The target was the addiction module toxin RelE from Bacteroidota. Its binding site lay mostly on helices and neighbouring loops, where hydrophobic side chains sat among charged and polar ones.

Target sequence: MPIFALKKIEAIIGKQEFFEIIIDGKSQYEDFCDKIKGNQQYNSELKTILSYMDLVANLQSLPEKRFKDITLAKETVKEYEFKSKNLRAYAFHIKKTGKLVAYWGFKNSQKKDIVKFRSIKKQYLQSLEK

Starting binder, a nanobody (VHH): QVQLVESGGGLVQAGGSLRLSCAASGYTSGILRMGWFRQAPGKEREGVAAMFLVTGRTLYADSVKGRFTISRDKGKNTVYLQMDSLKPEDTATYYCAALYLNEGGDLYEQWGQGTQVTVSS

Co-folded model of the target and the binder:
Amino acid sequence: MPIFALKKIEAIIGKQEFFEIIIDGKSQYEDFCDKIKGNQQYNSELKTILSYMDLVANLQSLPEKRFKDITLAKETVKEYEFKSKNLRAYAFHIKKTGKLVAYWGFKNSQKKDIVKFRSIKKQYLQSLEK
Amino acid sequence: QVQLVESGGGLVQAGGSLRLSCAASGYTSGILRMGWFRQAPGKEREGVAAMFLVTGRTLYADSVKGRFTISRDKGKNTVYLQMDSLKPEDTATYYCAALYLNEGGDLYEQWGQGTQVTVSS
């Protein structure tokens, strides 16, 4: 069972809070930033996805091509996908008004990445059980 | 780094107008959102208006909708807040703020020094 920690994204100011996930001491966001380092297109798209999170934190709607509810039927904890041309970020609902950004990936691996995201969500929620 | 310089505050009578400016300099290519917050004595800081530079979307607090307009210069590094039909309740220190992503991948909210707006009855 992984050890989870949350880090609030303090720079996003709004009615909804955003958090990044730390898994066994490793920031998923930082690892993804390292992976795309030096790619100008991907770094431009990272800015786009972060801008969408900032809009959502301020209760602004976005079209499904940018921000999509991907929650499976009968799931009580909502799941979300932030999208740019080539990049994806996956989040699930936490606390009263928060979103935990749990996985970052690429469009061309979306199906595989959603499976990984849902595994992380399940493990995190299990880690909260007493 | 991003630096923000505000101007245009002052004293105005109720019903009057002011235009605030915020000029950004430094690493401006990383700016994702520019906007205005305000704080009156004894009150919490509140968002007033924002321009989301990636999408072009603007957002206003309900209390200023229809009276305030955020806009930007053609150069894209200066935003303005046109404040019309000012009320005593608009009296506050107004702060320019920018959300930006630095070259190292860190996300910051940068703040200006603030400019005072006082609306007398």

Residues are numbered sequentially along each chain, not by an antibody scheme. All structures and changes in binding described here were predicted rather than measured. Each candidate was made from the best design so far, the incumbent, and compared with it.

## Candidate 1: R33H and L99H

The binder's Arg33, in CDR1, formed a salt bridge with target Asp54, while Leu99, in CDR3, rested against target Ala11 and Asp54. The calculation strongly disfavored histidine at both positions. No reliable pose emerged, so contacts could not show which edit was responsible.

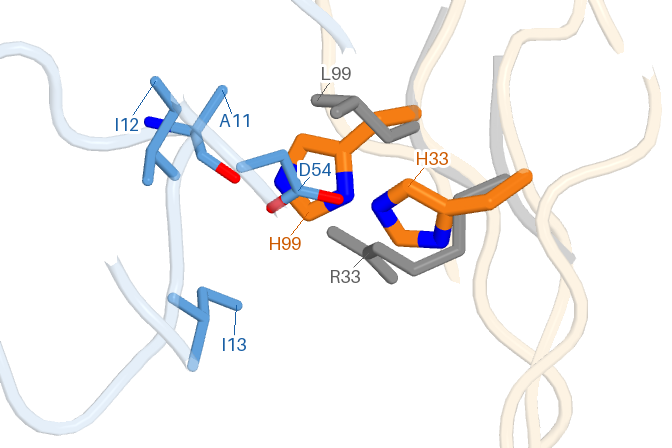
R33H and L99H laid onto the incumbent's pose near target Ala11 and Asp54, with old side chains gray, new ones orange and target residues blue. Only one of the repeated predictions is pictured each time, with dashes for its possible hydrogen bonds; a bond that most other predictions lack is treated as absent in the text.

## Candidate 2: F52Y and L101A

Phe52 in CDR2 lay against target Asp54 and Leu55, and Leu101 in CDR3 against target Leu46 and Leu50. The calculation was indifferent to the pair, so the incumbent stayed. The tyrosine added a hydrogen bond to Asp54, whereas the alanine only grazed Leu50, which binder Leu32 and Leu107 now contacted. Gains and losses may have cancelled.

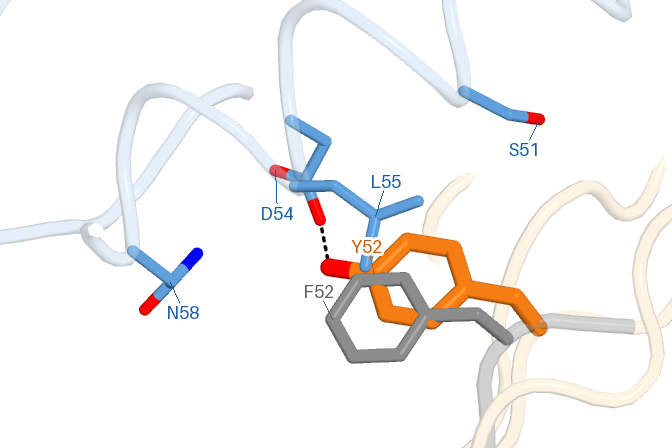
F52Y beside target Ser51, Asp54, Leu55 and Asn58.

## Candidate 3: L99D and L107S

Both CDR3 leucines touched target Ala11, with Leu99 also reaching target Asp54 and Leu107 target Ile12. This candidate was heavily disfavored and could not be placed with confidence. A new carboxylate near Asp54 plausibly caused repulsion, although neither edit was tested alone.

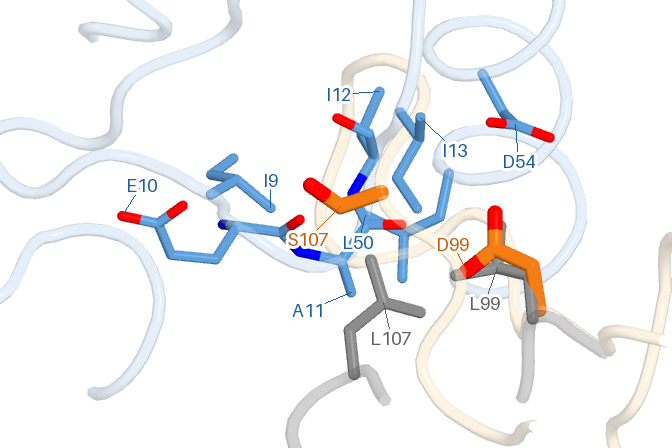
L99D and L107S on the incumbent's pose, near target Ala11, Ile12 and Asp54.

## Candidate 4: V54T and L101I

The binder's Val54, in CDR2, contacted target Thr48 and Ser51, while its Leu101 met target Leu46 and Leu50. The calculation disfavored these edits. The threonine hydrogen-bonded to Ser51 but left Thr48, and the isoleucine traded both leucines for target Lys47. Branching closer to the backbone may have spoiled its fit on that hydrophobic patch.

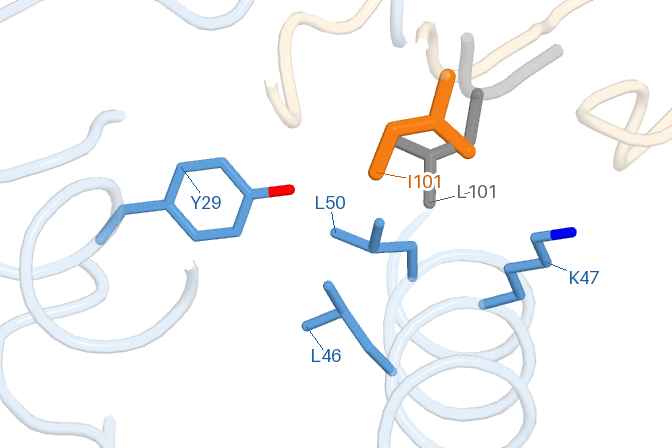
L101I among target Tyr29, Leu46, Lys47 and Leu50.

## Candidate 5: F52W and L101N

Binder Phe52 covered target Asp54 and Leu55, and binder Leu101 covered target Leu46 and Leu50. Their replacement was disfavored. Tryptophan added a hydrogen bond to Asp54, but asparagine lost Leu46, and binder Ser29 lost its backbone hydrogen bond to target Lys47. A polar amide on the leucine patch probably cost more than the indole offered.

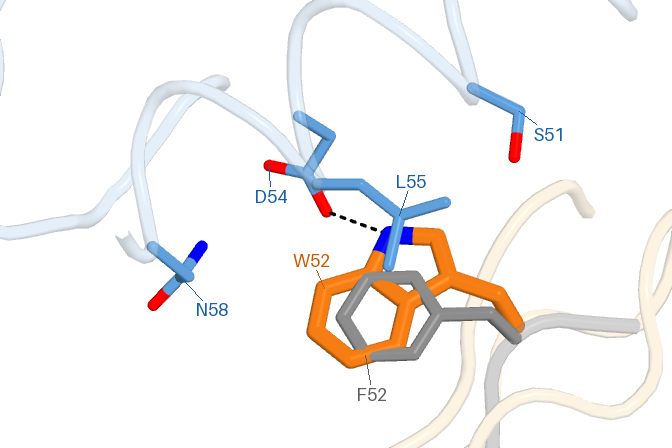
F52W next to target Asp54, Leu55 and Asn58.

## Candidate 6: S29G and L59A

Ser29 in CDR1 hydrogen-bonded through its backbone to target Lys47, and Leu59 in CDR2 leaned on target Asn58 and Gln60. The candidate was neither favored nor disfavored, and was not kept. Glycine preserved the bond, which needed no side chain. Alanine made no lasting contact, suggesting that Leu59 contributed little.

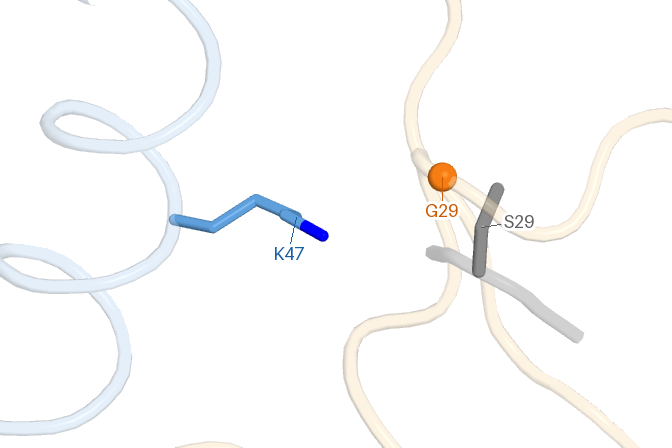
S29G beside target Lys47.

## Candidate 7: L59V and G105T

Binder Leu59 touched target Asn58 and Gln60, while the backbone of Gly105 in CDR3 hydrogen-bonded to target Tyr29. The calculation strongly disfavored the pair and gave no dependable pose. Since position 59 had tolerated alanine, the likelier cause was threonine crowding the loop or restricting a backbone shape that glycine allowed.

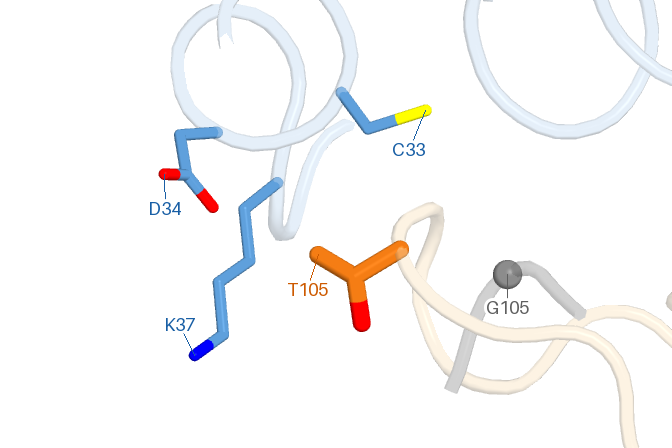
G105T near target Cys33, Asp34 and Lys37.

## Candidate 8: F52E and L107E

Binder Phe52 sat against target Asp54 and Leu55, and binder Leu107 against target Ala11 and Ile12. The two glutamates were disfavored by a wide margin, leaving the pose uncertain. Burying charge is generally costly, and an acid beside Asp54 may have been especially so.

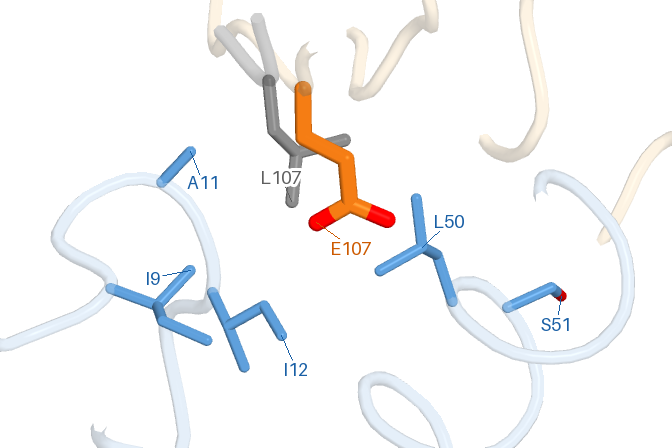
L107E laid onto the incumbent's pose, near target Ala11, Ile12 and Leu50.

## Candidate 9: L32D and F52M

Leu32 in CDR1 lay along target Lys47, and binder Phe52 met target Asp54 and Leu55. The result was strongly disfavored, with no trustworthy pose to explain it. Aspartate can pair with lysine, but losing a hydrophobic contact and an aromatic ring may have outweighed any attraction.

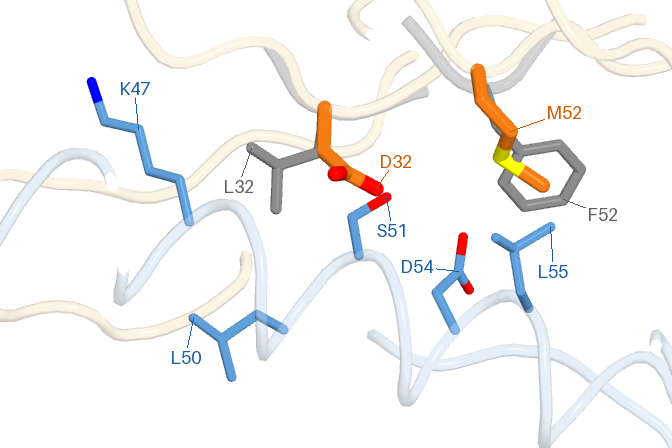
L32D and F52M on the incumbent's pose, near target Lys47, Asp54 and Leu55.

## Candidate 10: F52W and D106R

Binder Phe52 contacted target Asp54 and Leu55, whereas Asp106 in CDR3 had no stable partner. The calculation favored this candidate, which became the incumbent. Tryptophan fitted against target Ala11, Ser51 and Asp54 and hydrogen-bonded to the last, while arginine formed a salt bridge with target Glu30. Both plausibly suited these acidic partners, but their contributions were not separated.

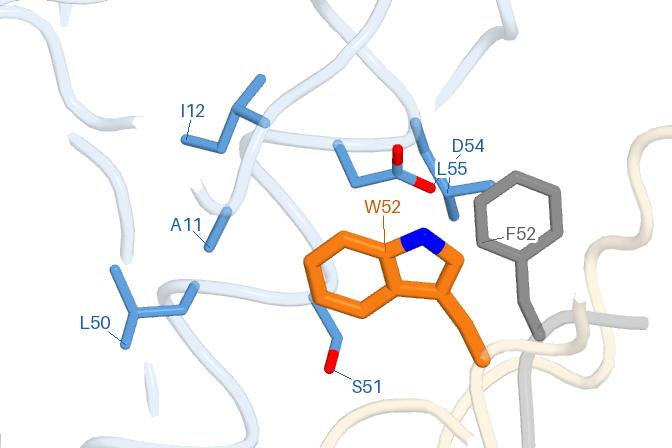
F52W among target Ala11, Ser51 and Asp54.

## Candidate 11: W52Y and L101Y

Binder Trp52 now spanned target Ala11, Ser51 and Asp54, and binder Leu101 touched target Leu46, Lys47 and Leu50. Two tyrosines were heavily disfavored. Tyr52 still hydrogen-bonded to Asp54, but Tyr101 left Leu46 and Lys47, and binder Arg106 lost its salt bridge. The bulkier ring at 101 may have displaced CDR3.

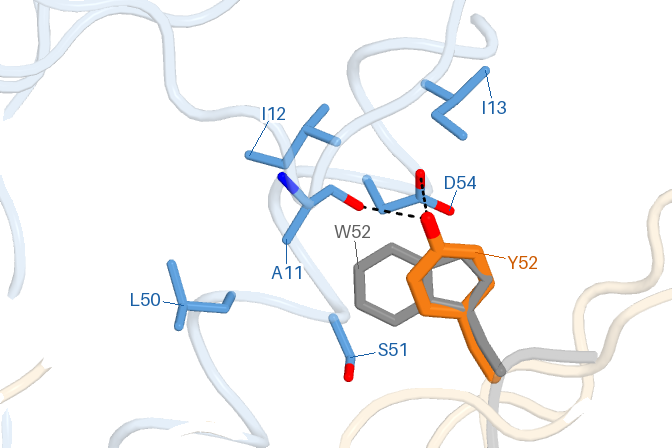
W52Y near target Ala11, Ile13 and Asp54.

## Candidate 12: L32M and W52L

Binder Leu32 rested on target Lys47 and Leu50, and binder Trp52 on target Ala11, Ser51 and Asp54. The calculation strongly disfavored the edits. Methionine kept the old contacts and added Ala11, but Leu52 touched only Asp54, without a hydrogen bond. Losing the broad indole therefore seemed the likelier cause.

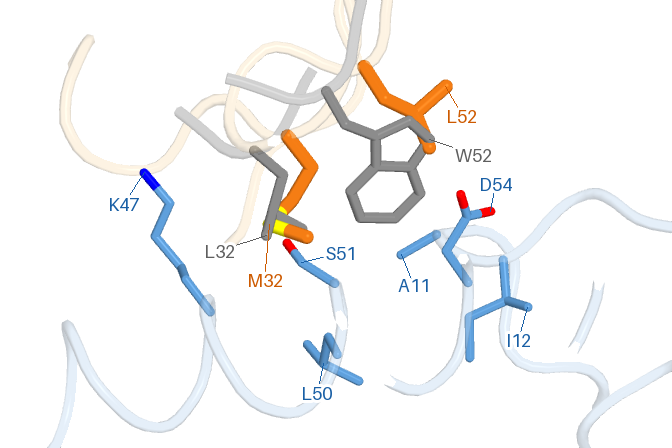
L32M and W52L among target Ala11, Lys47, Leu50 and Asp54.

## Candidate 13: V54T and L101D

Binder Val54 touched target Ser51, while binder Leu101 lay across target Leu46, Lys47 and Leu50. This pair was strongly disfavored and yielded no reliable structure. V54T had accompanied a smaller loss in candidate 4, on a different incumbent, which tentatively implicated the charge placed on the leucine patch.

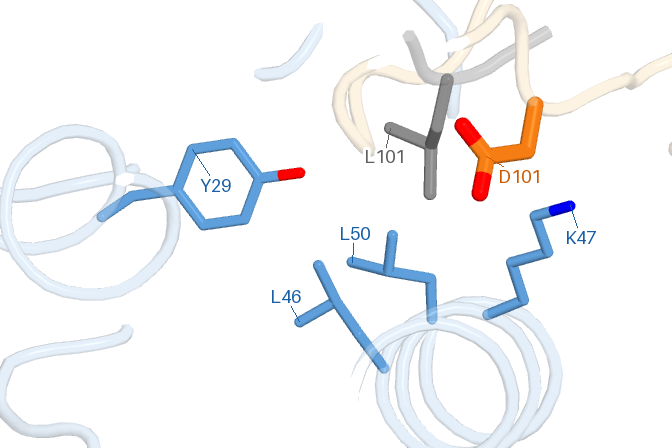
L101D beside target Leu46, Lys47 and Leu50.

## Candidate 14: G30Y and L101W

Gly30 in CDR1 only brushed target Lys47, and binder Leu101 contacted target Leu46, Lys47 and Leu50. The calculation disfavored the larger residues. Both reached target Asn43, but the tryptophan left Leu50 and binder Arg106 lost its bridge to target Glu30. As with tyrosine, bulk at 101 may have shifted the loop.

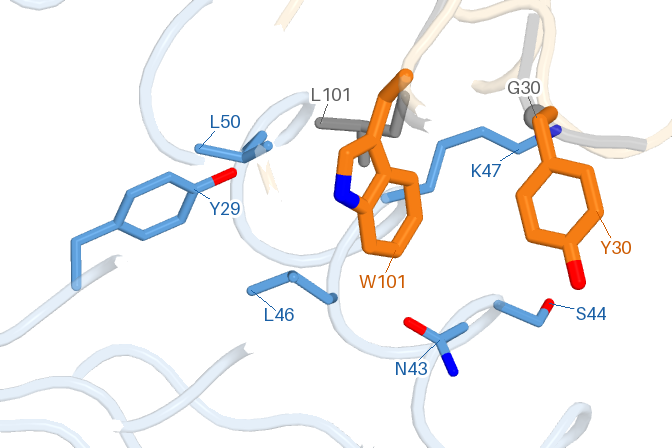
G30Y and L101W near target Asn43, Leu46, Lys47 and Leu50.

## Candidate 15: Y108K and E109R

Neither Tyr108 nor Glu109, both in CDR3, held a persistent target contact in the incumbent. The edits were favored, and both were carried forward. Arg109 formed a salt bridge with target Glu10, while Lys108 found no partner. Binder Trp52 and Arg57 gained hydrogen bonds to the target backbone at Ala11 and Ile13, respectively. Better charge matching was a likely reason, though neither edit was isolated.

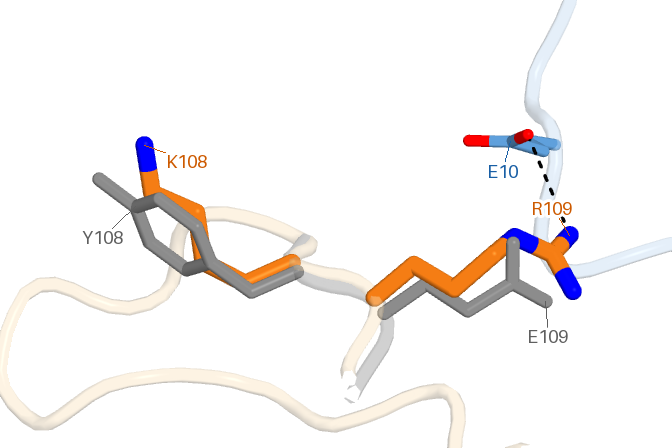
Y108K and E109R with target Glu10.

## Candidate 16: R33K and L107S

By now binder Arg33 lay against target Ile13, and binder Leu107 against target Ala11. The calculation favored the pair, making it the incumbent. Both new residues merely skimmed the target, but binder Trp52 regained its packing on target Ala11 and Ser51 and its hydrogen bond to target Asp54, as the two recent backbone bonds disappeared. Smaller neighbours may have let the indole settle. The result also suggested that L99D was the main liability in candidate 3.

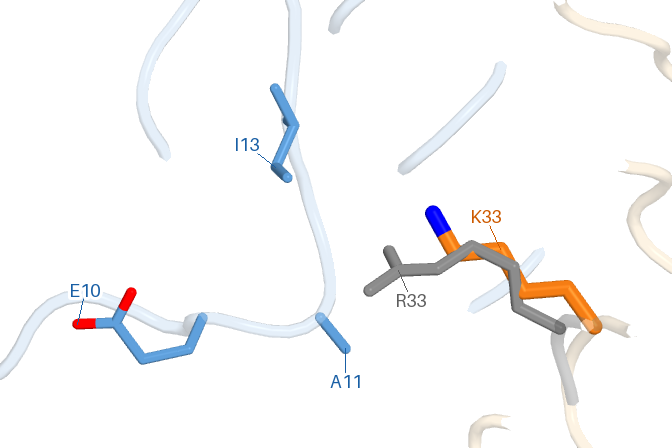
R33K near target Glu10, Ala11 and Ile13.

## The resulting design

Candidate 16 was the best overall, and the calculation strongly favored it over the start. It carried R33K, F52W, D106R, L107S, Y108K and E109R.

Final sequence: QVQLVESGGGLVQAGGSLRLSCAASGYTSGILKMGWFRQAPGKEREGVAAMWLVTGRTLYADSVKGRFTISRDKGKNTVYLQMDSLKPEDTATYYCAALYLNEGGRSKRQWGQGTQVTVSS

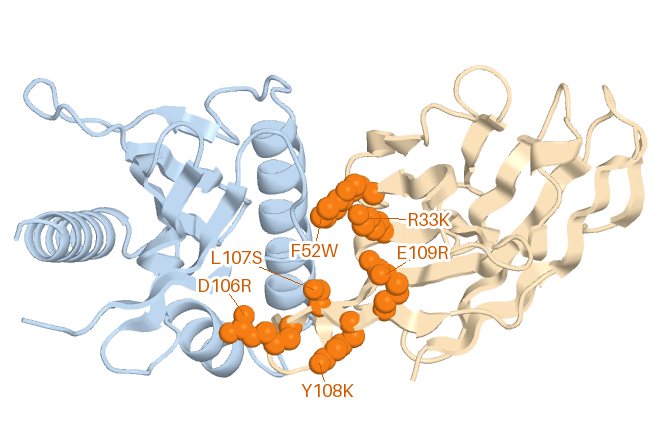
The final complex, with the target pale blue, the binder pale orange and side chains that differ from the start as orange spheres.

## What the predictions favored

The predictions favored a large aromatic hydrogen-bond donor at binder position 52, where tryptophan spanned target Ala11, Ser51 and Asp54. Binder leucines supplied the hydrophobic contacts: Leu101 on target Leu46 and Leu50, Leu32 on target Lys47 and Leu50, and Leu99 on target Ala11. Binder Val54 and Thr55 added packing around target Ser51, while the backbones of binder Ser29 and Gly105 bonded to target Lys47 and Tyr29.

Positive side chains appeared to suit the target's acids. In the final model, binder Arg57 paired with target Asp54, and binder Arg106 with target Glu20 and Glu30, despite the like charge of target Lys7 nearby. Binder Arg109 reached target Glu10 when introduced, although that bridge was not among the final contacts.

The changes to avoid, each inferred from paired edits, were acids at binder positions 32, 52, 99 and 101, loss of the ring at 52, aromatic or polar replacements at 101, and a branched residue in place of Gly105.